Engineer: The target is thioredoxin from an unclassified Candidatus Bathyarchaeota archaeon.

Target sequence: MEEDKELEKIRKKKLRKMMKKTTQNPEKEATAPSKPIEINDASFKETIQNNSLVVVDCWAPWCAPCRMVAPIIEELARDYAGRILFGKLNVDQNRKVATQYQLMSIPTLLIFKNGKLVDRIVGALPKERLEKKITPHLE

Starting minibinder: MEKAYRLKYKGKTYLIVEAENENGEPWYYVREISEDEPDEFDADKMGWVALKIKRENLFEKVKEFIDQ

Predicted complex (target, then binder):
Amino acid sequence: MEEDKELEKIRKKKLRKMMKKTTQNPEKEATAPSKPIEINDASFKETIQNNSLVVVDCWAPWCAPCRMVAPIIEELARDYAGRILFGKLNVDQNRKVATQYQLMSIPTLLIFKNGKLVDRIVGALPKERLEKKITPHLE
Amino acid sequence: MEKAYRLKYKGKTYLIVEAENENGEPWYYVREISEDEPDEFDADKMGWVALKIKRENLFEKVKEFIDQ
Repeated sequence: MEEDKELEKIRKKKLRKMMKKTTQNPEKEATAPSKPIEINDASFKETIQNNSLVVVDCWAPWCAPCRMVAPIIEELARDYAGRILFGKLNVDQNRKVATQYQLMSIPTLLIFKNGKLVDRIVGALPKERLEKKITPHLE
Repeated sequence: MEKAYRLKYKGKTYLIVEAENENGEPWYYVREISEDEPDEFDADKMGWVALKIKRENLFEKVKEFIDQ
């Protein structure tokens, strides 16, 4: 009957969500980082390829607006541990990545989904503004 | 101390403030401001970005950034 088909759709949807969460990164969910990780030219490709959603905070030590964003990135890394991997990349020390993505403005958040750049967020924005731009990519 | 510039562009006002990286290379902080705000860099305010652009092309490059 129609009700049985609707229940099956709901169960399949729930199961798909659970399997997606479990199989994407079982190690990450169990021991996932709750702090931003350091990313450099050598680890960049592996990091974005092995994690379904990665947000890279591109910064420099002299950059005052970058320092305003840093504690927000720390909060987000805790809030989304196991679902979003946050990384930090110093653009002065990682020229290969900085050139590849033409990082001429900082702070810049690069958002990678399944190994592909899907968005970038430029400038020092409040946490709520950053969340609104990042969380649509979880779907 | 640091030179500041106002840019009115597409109905909005921007403050542009000279900065330097650790090597003395020029960068420019840019933020949209209301016209009543003072011409000073306040690092505690959100909305700032640092741009790697050359002085000779300052306003042209800031307009290009805004248009992205």

Analyst: All structures and binding effects here are computed, not measured.

Engineer: Should I prioritize Asn23Ser? The binder's loop residue Asn23 has no steady target contact.

Analyst: Yes, predicted binding rises, and this becomes the current lead. Ser23 grazes the target's Trp62, Asp92 and Arg95, while the binder's Tyr29 gains packing on Trp62. The smaller side chain may let the loop settle closer.

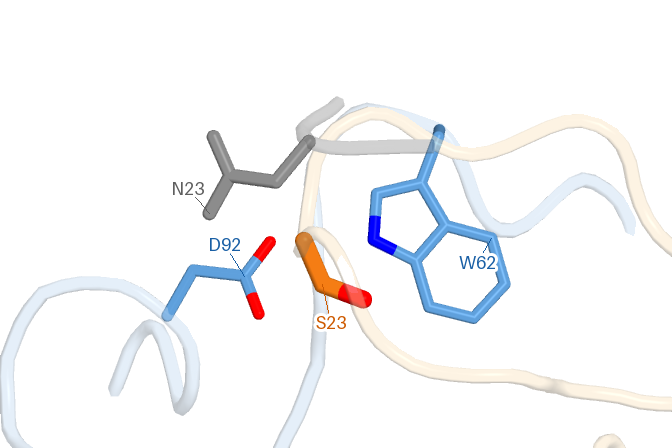
Asn23Ser near Trp62 and Asp92, with the old side chain overlaid in gray, the new in orange and target residues in blue. Each close-up shows one of several predicted models, with close polar atoms joined by dashes; a bond that most other predictions lack is treated as absent in the text.

Engineer: Could Lys52Leu weaken the interaction? Lys52, on strand 4, packs against the target's Met104 and shares a backbone hydrogen bond with it.

Analyst: Yes, it likely weakens it greatly. Leucine keeps the bond and adds packing on Trp62, Leu103, Ser105 and Ile106, but the binder's Trp27 loses Met104 and Ser105, and its Asn21 loses Trp62. Leucine may be displacing useful neighbors.

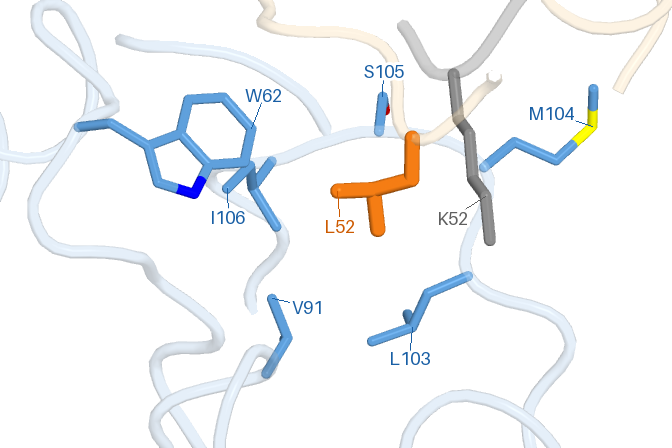
Lys52Leu beside target Trp62 and Leu103 through Ile106.

Engineer: Does Tyr29Gln hurt binding? Tyr29, on strand 3, packs on the target's Trp62 and Pro65 and hydrogen-bonds to the backbone of Trp62 and Ala64.

Analyst: Yes, severely, according to the prediction. Glutamine only brushes Ala64 and Pro65. It can form hydrogen bonds, but probably lacks the reach to make these.

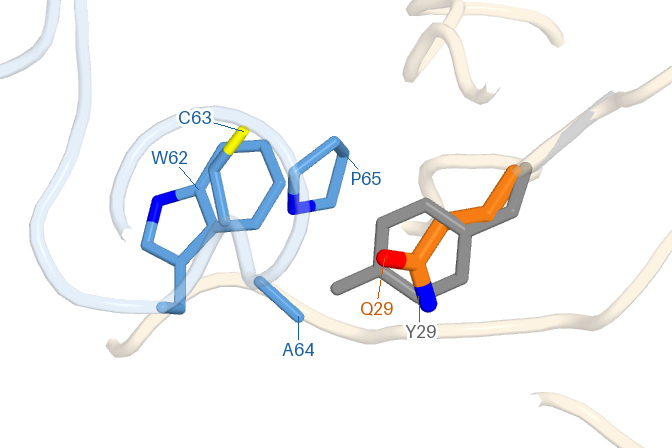
Tyr29Gln beside target Trp62 through Pro65.

Engineer: Is Trp48Tyr+Val49Ile worth prioritizing? On strand 4, Trp48 packs on the target's Pro65 and bonds backbone to backbone with Ala124, while Val49 touches Gly123.

Analyst: No, predicted binding falls. Tyr48 keeps Pro65 and Ile49 reaches Ser105 and Val122, but binder positions 47 and 48 both lose their backbone bonds to Ala124. Either change could be disturbing that pairing.

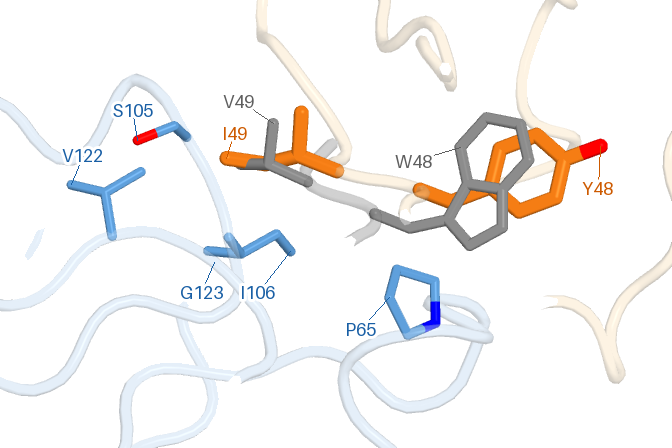
Trp48Tyr+Val49Ile near target Pro65, Ser105, Val122 and Gly123.

Engineer: Could Tyr29Leu weaken things? It replaces the tyrosine that packs and hydrogen-bonds along the target's Trp62 to Pro65 stretch.

Analyst: Yes, a large loss is expected. Leucine retains only Pro65 packing and has no hydroxyl to offer the backbone. Hydrophobicity alone seems insufficient here.

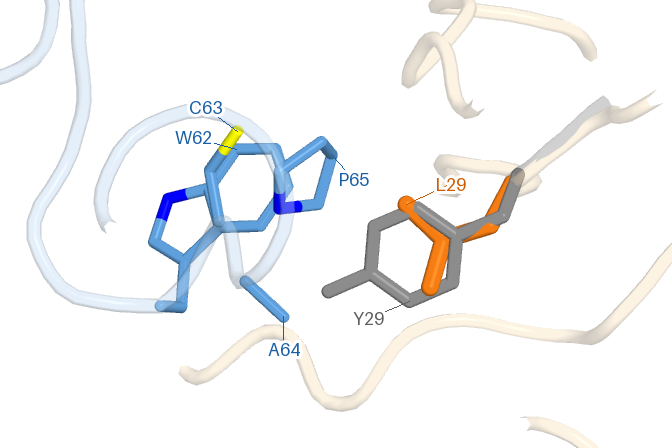
Tyr29Leu beside target Trp62 through Pro65.

Engineer: Does Glu20Pro+Tyr29Asn hurt? It changes that same tyrosine and a loop glutamate that grazes the target's Trp62.

Analyst: Yes, modelled binding drops sharply. Pro20 has no steady contact, and Asn29 scarcely reaches Pro65. Proline may contribute, but the result fits the other tyrosine replacements, which also give up the hydrogen bonds.

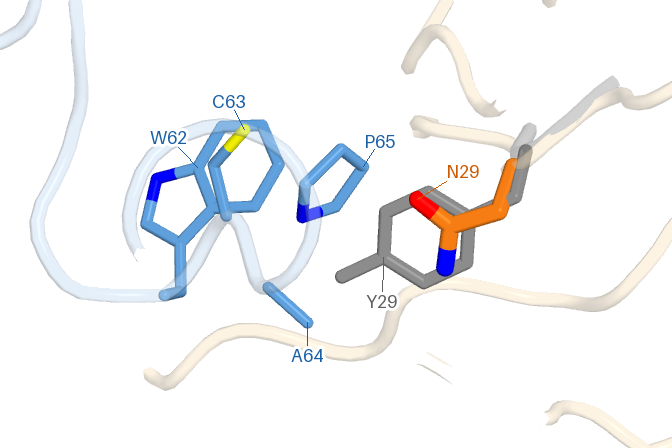
Tyr29Asn beside target Trp62 through Pro65.

Engineer: Should I prioritize Asn21Asp+Ala50Leu? Both old residues pack on the target's Trp62, and Ala50, on strand 4, shares a backbone bond with Ile106.

Analyst: No, predicted binding falls a long way. Leu50 adds packing on Cys63, Pro65 and Ile106, but the binder's Tyr29 loses its hydrogen bonds and Trp62 packing. Asp21 and Glu22 also sit near the target's negative Asp92. Crowding, repulsion or both could be responsible.

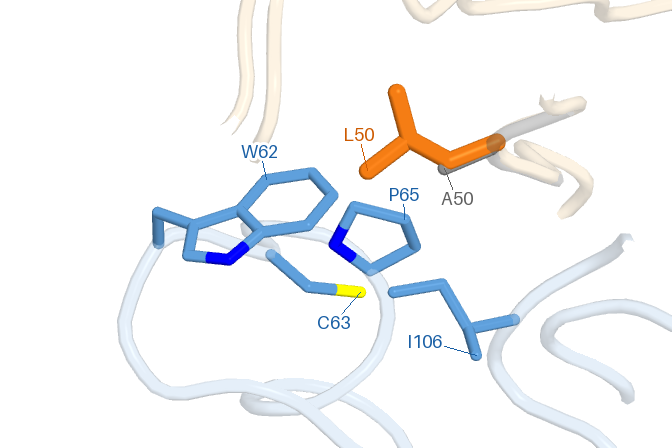
Ala50Leu among target Trp62, Cys63, Pro65 and Ile106.

Engineer: Could Trp27Asp+Val49Tyr weaken the interaction? Trp27, on strand 3, covers the target's Trp62, Met104, Ser105 and Ile106; Val49 touches Gly123.

Analyst: Yes, it likely weakens it considerably. Asp27 just skims Trp62, Tyr49 shifts to Ser105 and Val122, and the binder's Tyr29 loses its Ala64 bond and Trp62 packing. Putting a small charged group on a largely nonpolar patch is a plausible cause, though it isn't isolated.

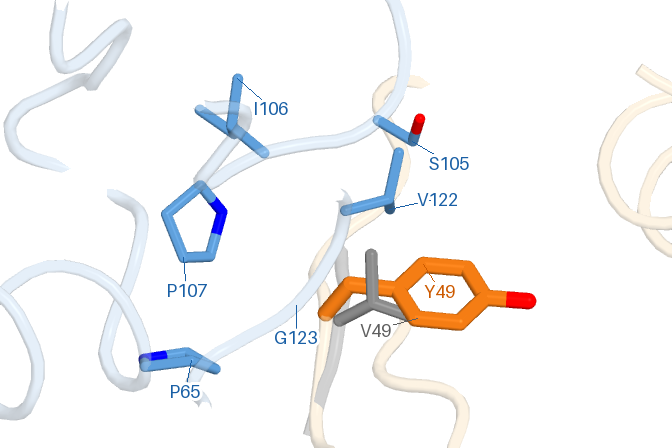
Val49Tyr near target Ser105, Val122 and Gly123.

Engineer: Does Glu25Asp+Asp44Tyr hurt binding? Both are loop positions: Glu25 forms a salt bridge with the target's Arg95, and Asp44 lightly touches Met68.

Analyst: No, it is predicted to help, and both changes join the current lead. Asp25 keeps the bridge, and Tyr44 takes over Met68 packing from the binder's Met46. Nearby, Phe41 gains the target's Pro65 and Ala43 gains Ala64. Better packing may explain it, but neither change can claim the credit alone.

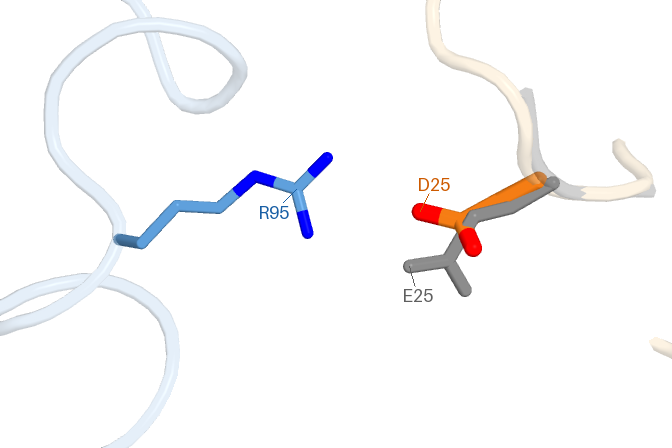
Glu25Asp beside target Arg95.

Engineer: Should Trp27Tyr be a priority? The tryptophan spans the target's Trp62 and Met104 through Ile106.

Analyst: No, computed binding is far weaker. Tyr27 holds only Trp62, and the binder's Tyr29 stops packing on that residue. A single ring appears too small to span the patch.

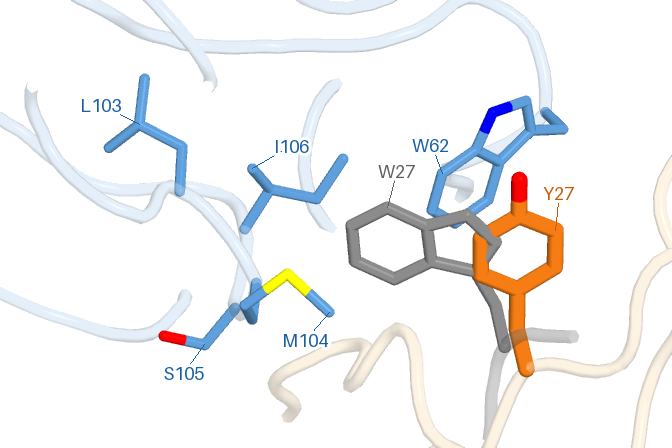
Trp27Tyr near target Trp62 and Leu103 through Ile106.

Engineer: Could Trp48Phe+Lys52Arg weaken it? Trp48 contacts the target's Pro65 and Ala124; Lys52 holds Met104 and lies near the like-charged Arg95.

Analyst: Yes, probably by a lot. Arg52 has the same contacts as lysine. Phe48 keeps its backbone bond but leaves Pro65, as does the binder's Phe41, and Tyr44 leaves Met68. The smaller ring may loosen this cluster, though arginine could also matter.

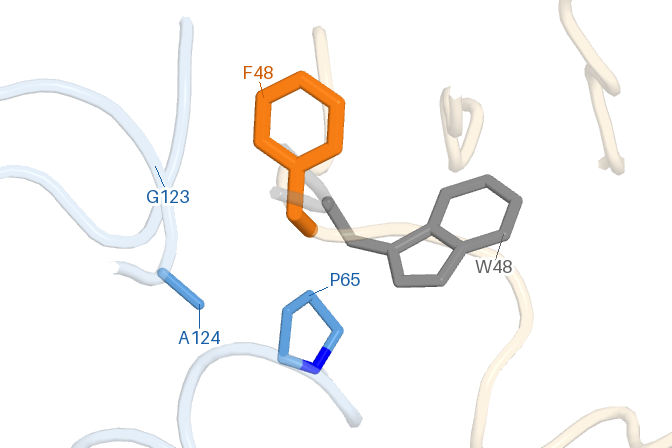
Trp48Phe near target Pro65, Gly123 and Ala124.

Engineer: Does Met46Ala hurt? This loop methionine lies against the target's Ala124, Leu125 and Pro126.

Analyst: Yes, predicted binding declines. Alanine touches only Pro126, and the binder's Tyr44 loses Met68. A long nonpolar side chain probably fills space that a methyl group leaves empty.

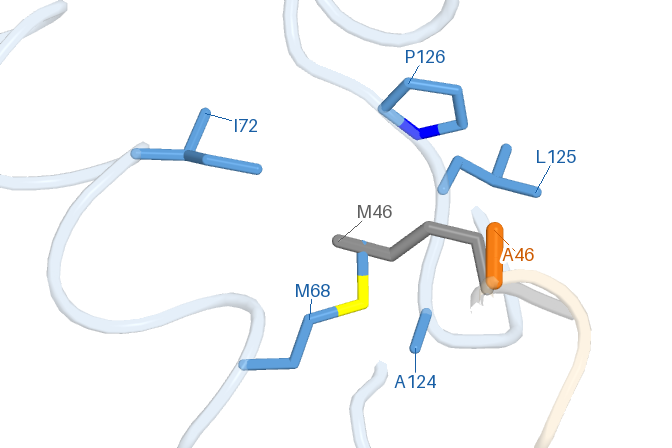
Met46Ala near target Met68 and Ala124 through Pro126.

Engineer: Should I prioritize Asn21Trp+Phe41Met? From their loops, Asn21 packs on the target's Trp62, and Phe41 on Ala64 and Pro65.

Analyst: No, expect much weaker binding. Trp21 finds no steady contact despite its size, Met41 keeps only Pro65, and the binder's Ala43 loses Ala64. Lost packing at either site could account for it.

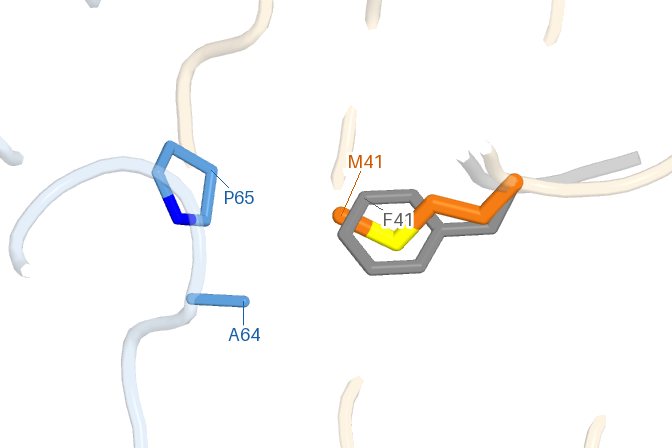
Phe41Met beside target Ala64 and Pro65.

Engineer: Could Ala19Thr+Lys52Met weaken the interaction? Ala19, in a loop, grazes the target's Trp62, and Lys52 holds Met104 near Arg95.

Analyst: Yes, the predicted loss is large. Thr19 makes no steady contact. Met52 spreads onto Trp62, Leu103 and Ser105, while the binder's Trp27 loses Met104 through Ile106. As with leucine, a nonpolar residue here seems to compete with Trp27, although threonine's part is unresolved.

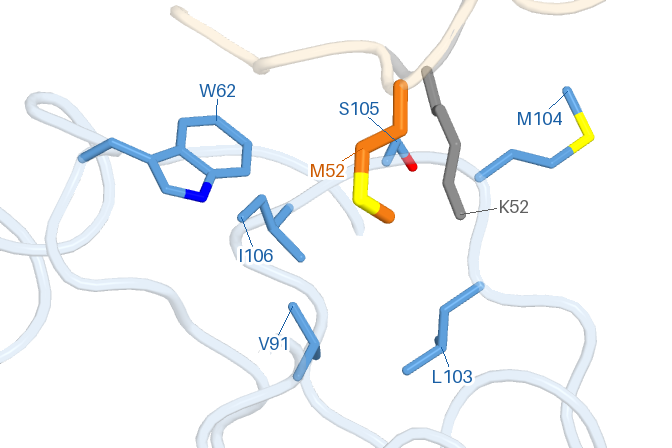
Lys52Met beside target Trp62 and Leu103 through Ile106.

Engineer: Does Phe41Ile+Met46Gln hurt? Phe41 covers the target's Ala64 and Pro65, and Met46 covers Ala124 through Pro126.

Analyst: Yes, modelled binding suffers badly. Ile41 loses steady contact. Gln46 keeps Pro126 and picks up Met68, which Tyr44 loses, but abandons Ala124 and Leu125. Both nonpolar patches seem less well covered.

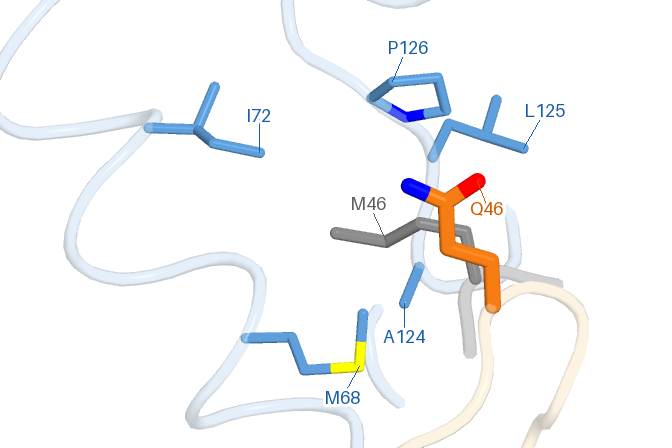
Met46Gln near target Met68 and Ala124 through Pro126.

Engineer: Should I prioritize Glu22Asp+Tyr44Arg? Glu22, in a loop, brushes the target's Trp62, and Tyr44 packs on Met68.

Analyst: Yes, predicted binding rises, making this the current lead. Arg44 still packs on Met68, presumably through its long hydrocarbon stem, while Asp22 sits near the like-charged Asp92. The contacts don't explain the gain.

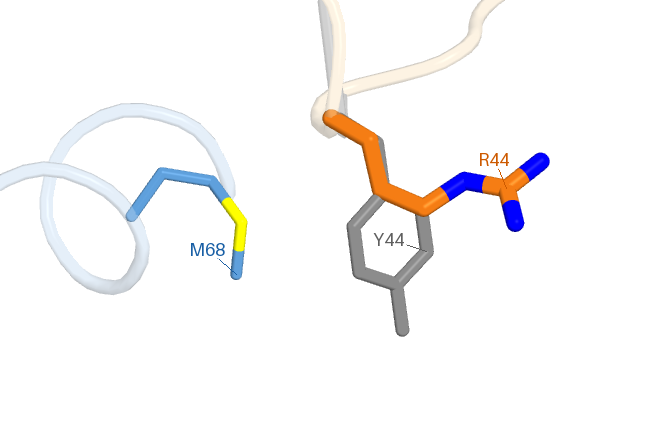
Tyr44Arg beside target Met68.

Engineer: Could Ser23Asp+Lys52Glu weaken it? Ser23's backbone now hydrogen-bonds to the target's Arg95, and Lys52 holds Met104 close to that arginine.

Analyst: Yes, it likely weakens it greatly. Glu52 keeps Met104 and removes the like-charge pairing, but Asp23 loses contact, the binder's Asp25 loses its salt bridge, and Tyr29 loses Trp62 packing. Adding acid to an already acidic loop may dislodge it, though the two changes can't be separated.

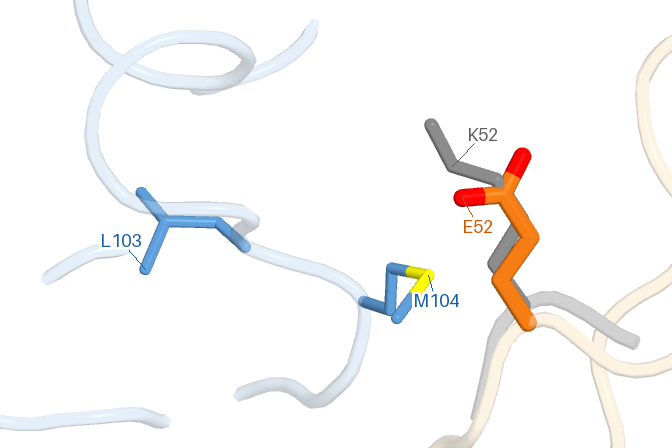
Lys52Glu beside target Leu103 and Met104.

Engineer: Which design comes out best overall?

Analyst: The one carrying Glu22Asp+Asn23Ser+Glu25Asp+Asp44Arg, with a confidently modelled interface and far better predicted binding than the start.

Its sequence: MEKAYRLKYKGKTYLIVEAENDSGDPWYYVREISEDEPDEFDARKMGWVALKIKRENLFEKVKEFIDQ

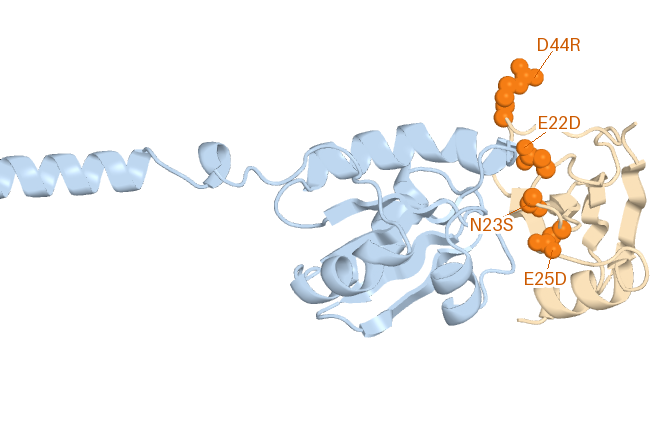
The final complex, with the target pale blue, the binder pale orange and side chains that differ from the start as orange spheres.

Engineer: So what does this target want from a binder?

Analyst: The predictions favor backbone pairing along strand 4 and the adjoining loop: binder Gly47 and Trp48 with target Ala124, Ala50 with Ile106, and Lys52 with Met104. Around that, they favor tryptophan at 27 to span Trp62 and Met104 through Ile106, tyrosine at 29 to pack and hydrogen-bond around Trp62 to Pro65, and methionine at 46 against Ala124 through Pro126.

Evidence from paired changes also supports keeping Phe41 and Trp48 over Pro65, and the compact Val49 and Ala50. The predicted gains come from the loops: serine at 23 and aspartate at 25 facing Arg95, and aspartate at 22 alongside arginine at 44, whose long side chain reaches Met68.

Avoid shrinking the aromatic residues or Met46, and avoid replacing Lys52, since every variant that does so is predicted to bind far more weakly. Be wary of extra packing that costs Trp27 or Tyr29 its contacts.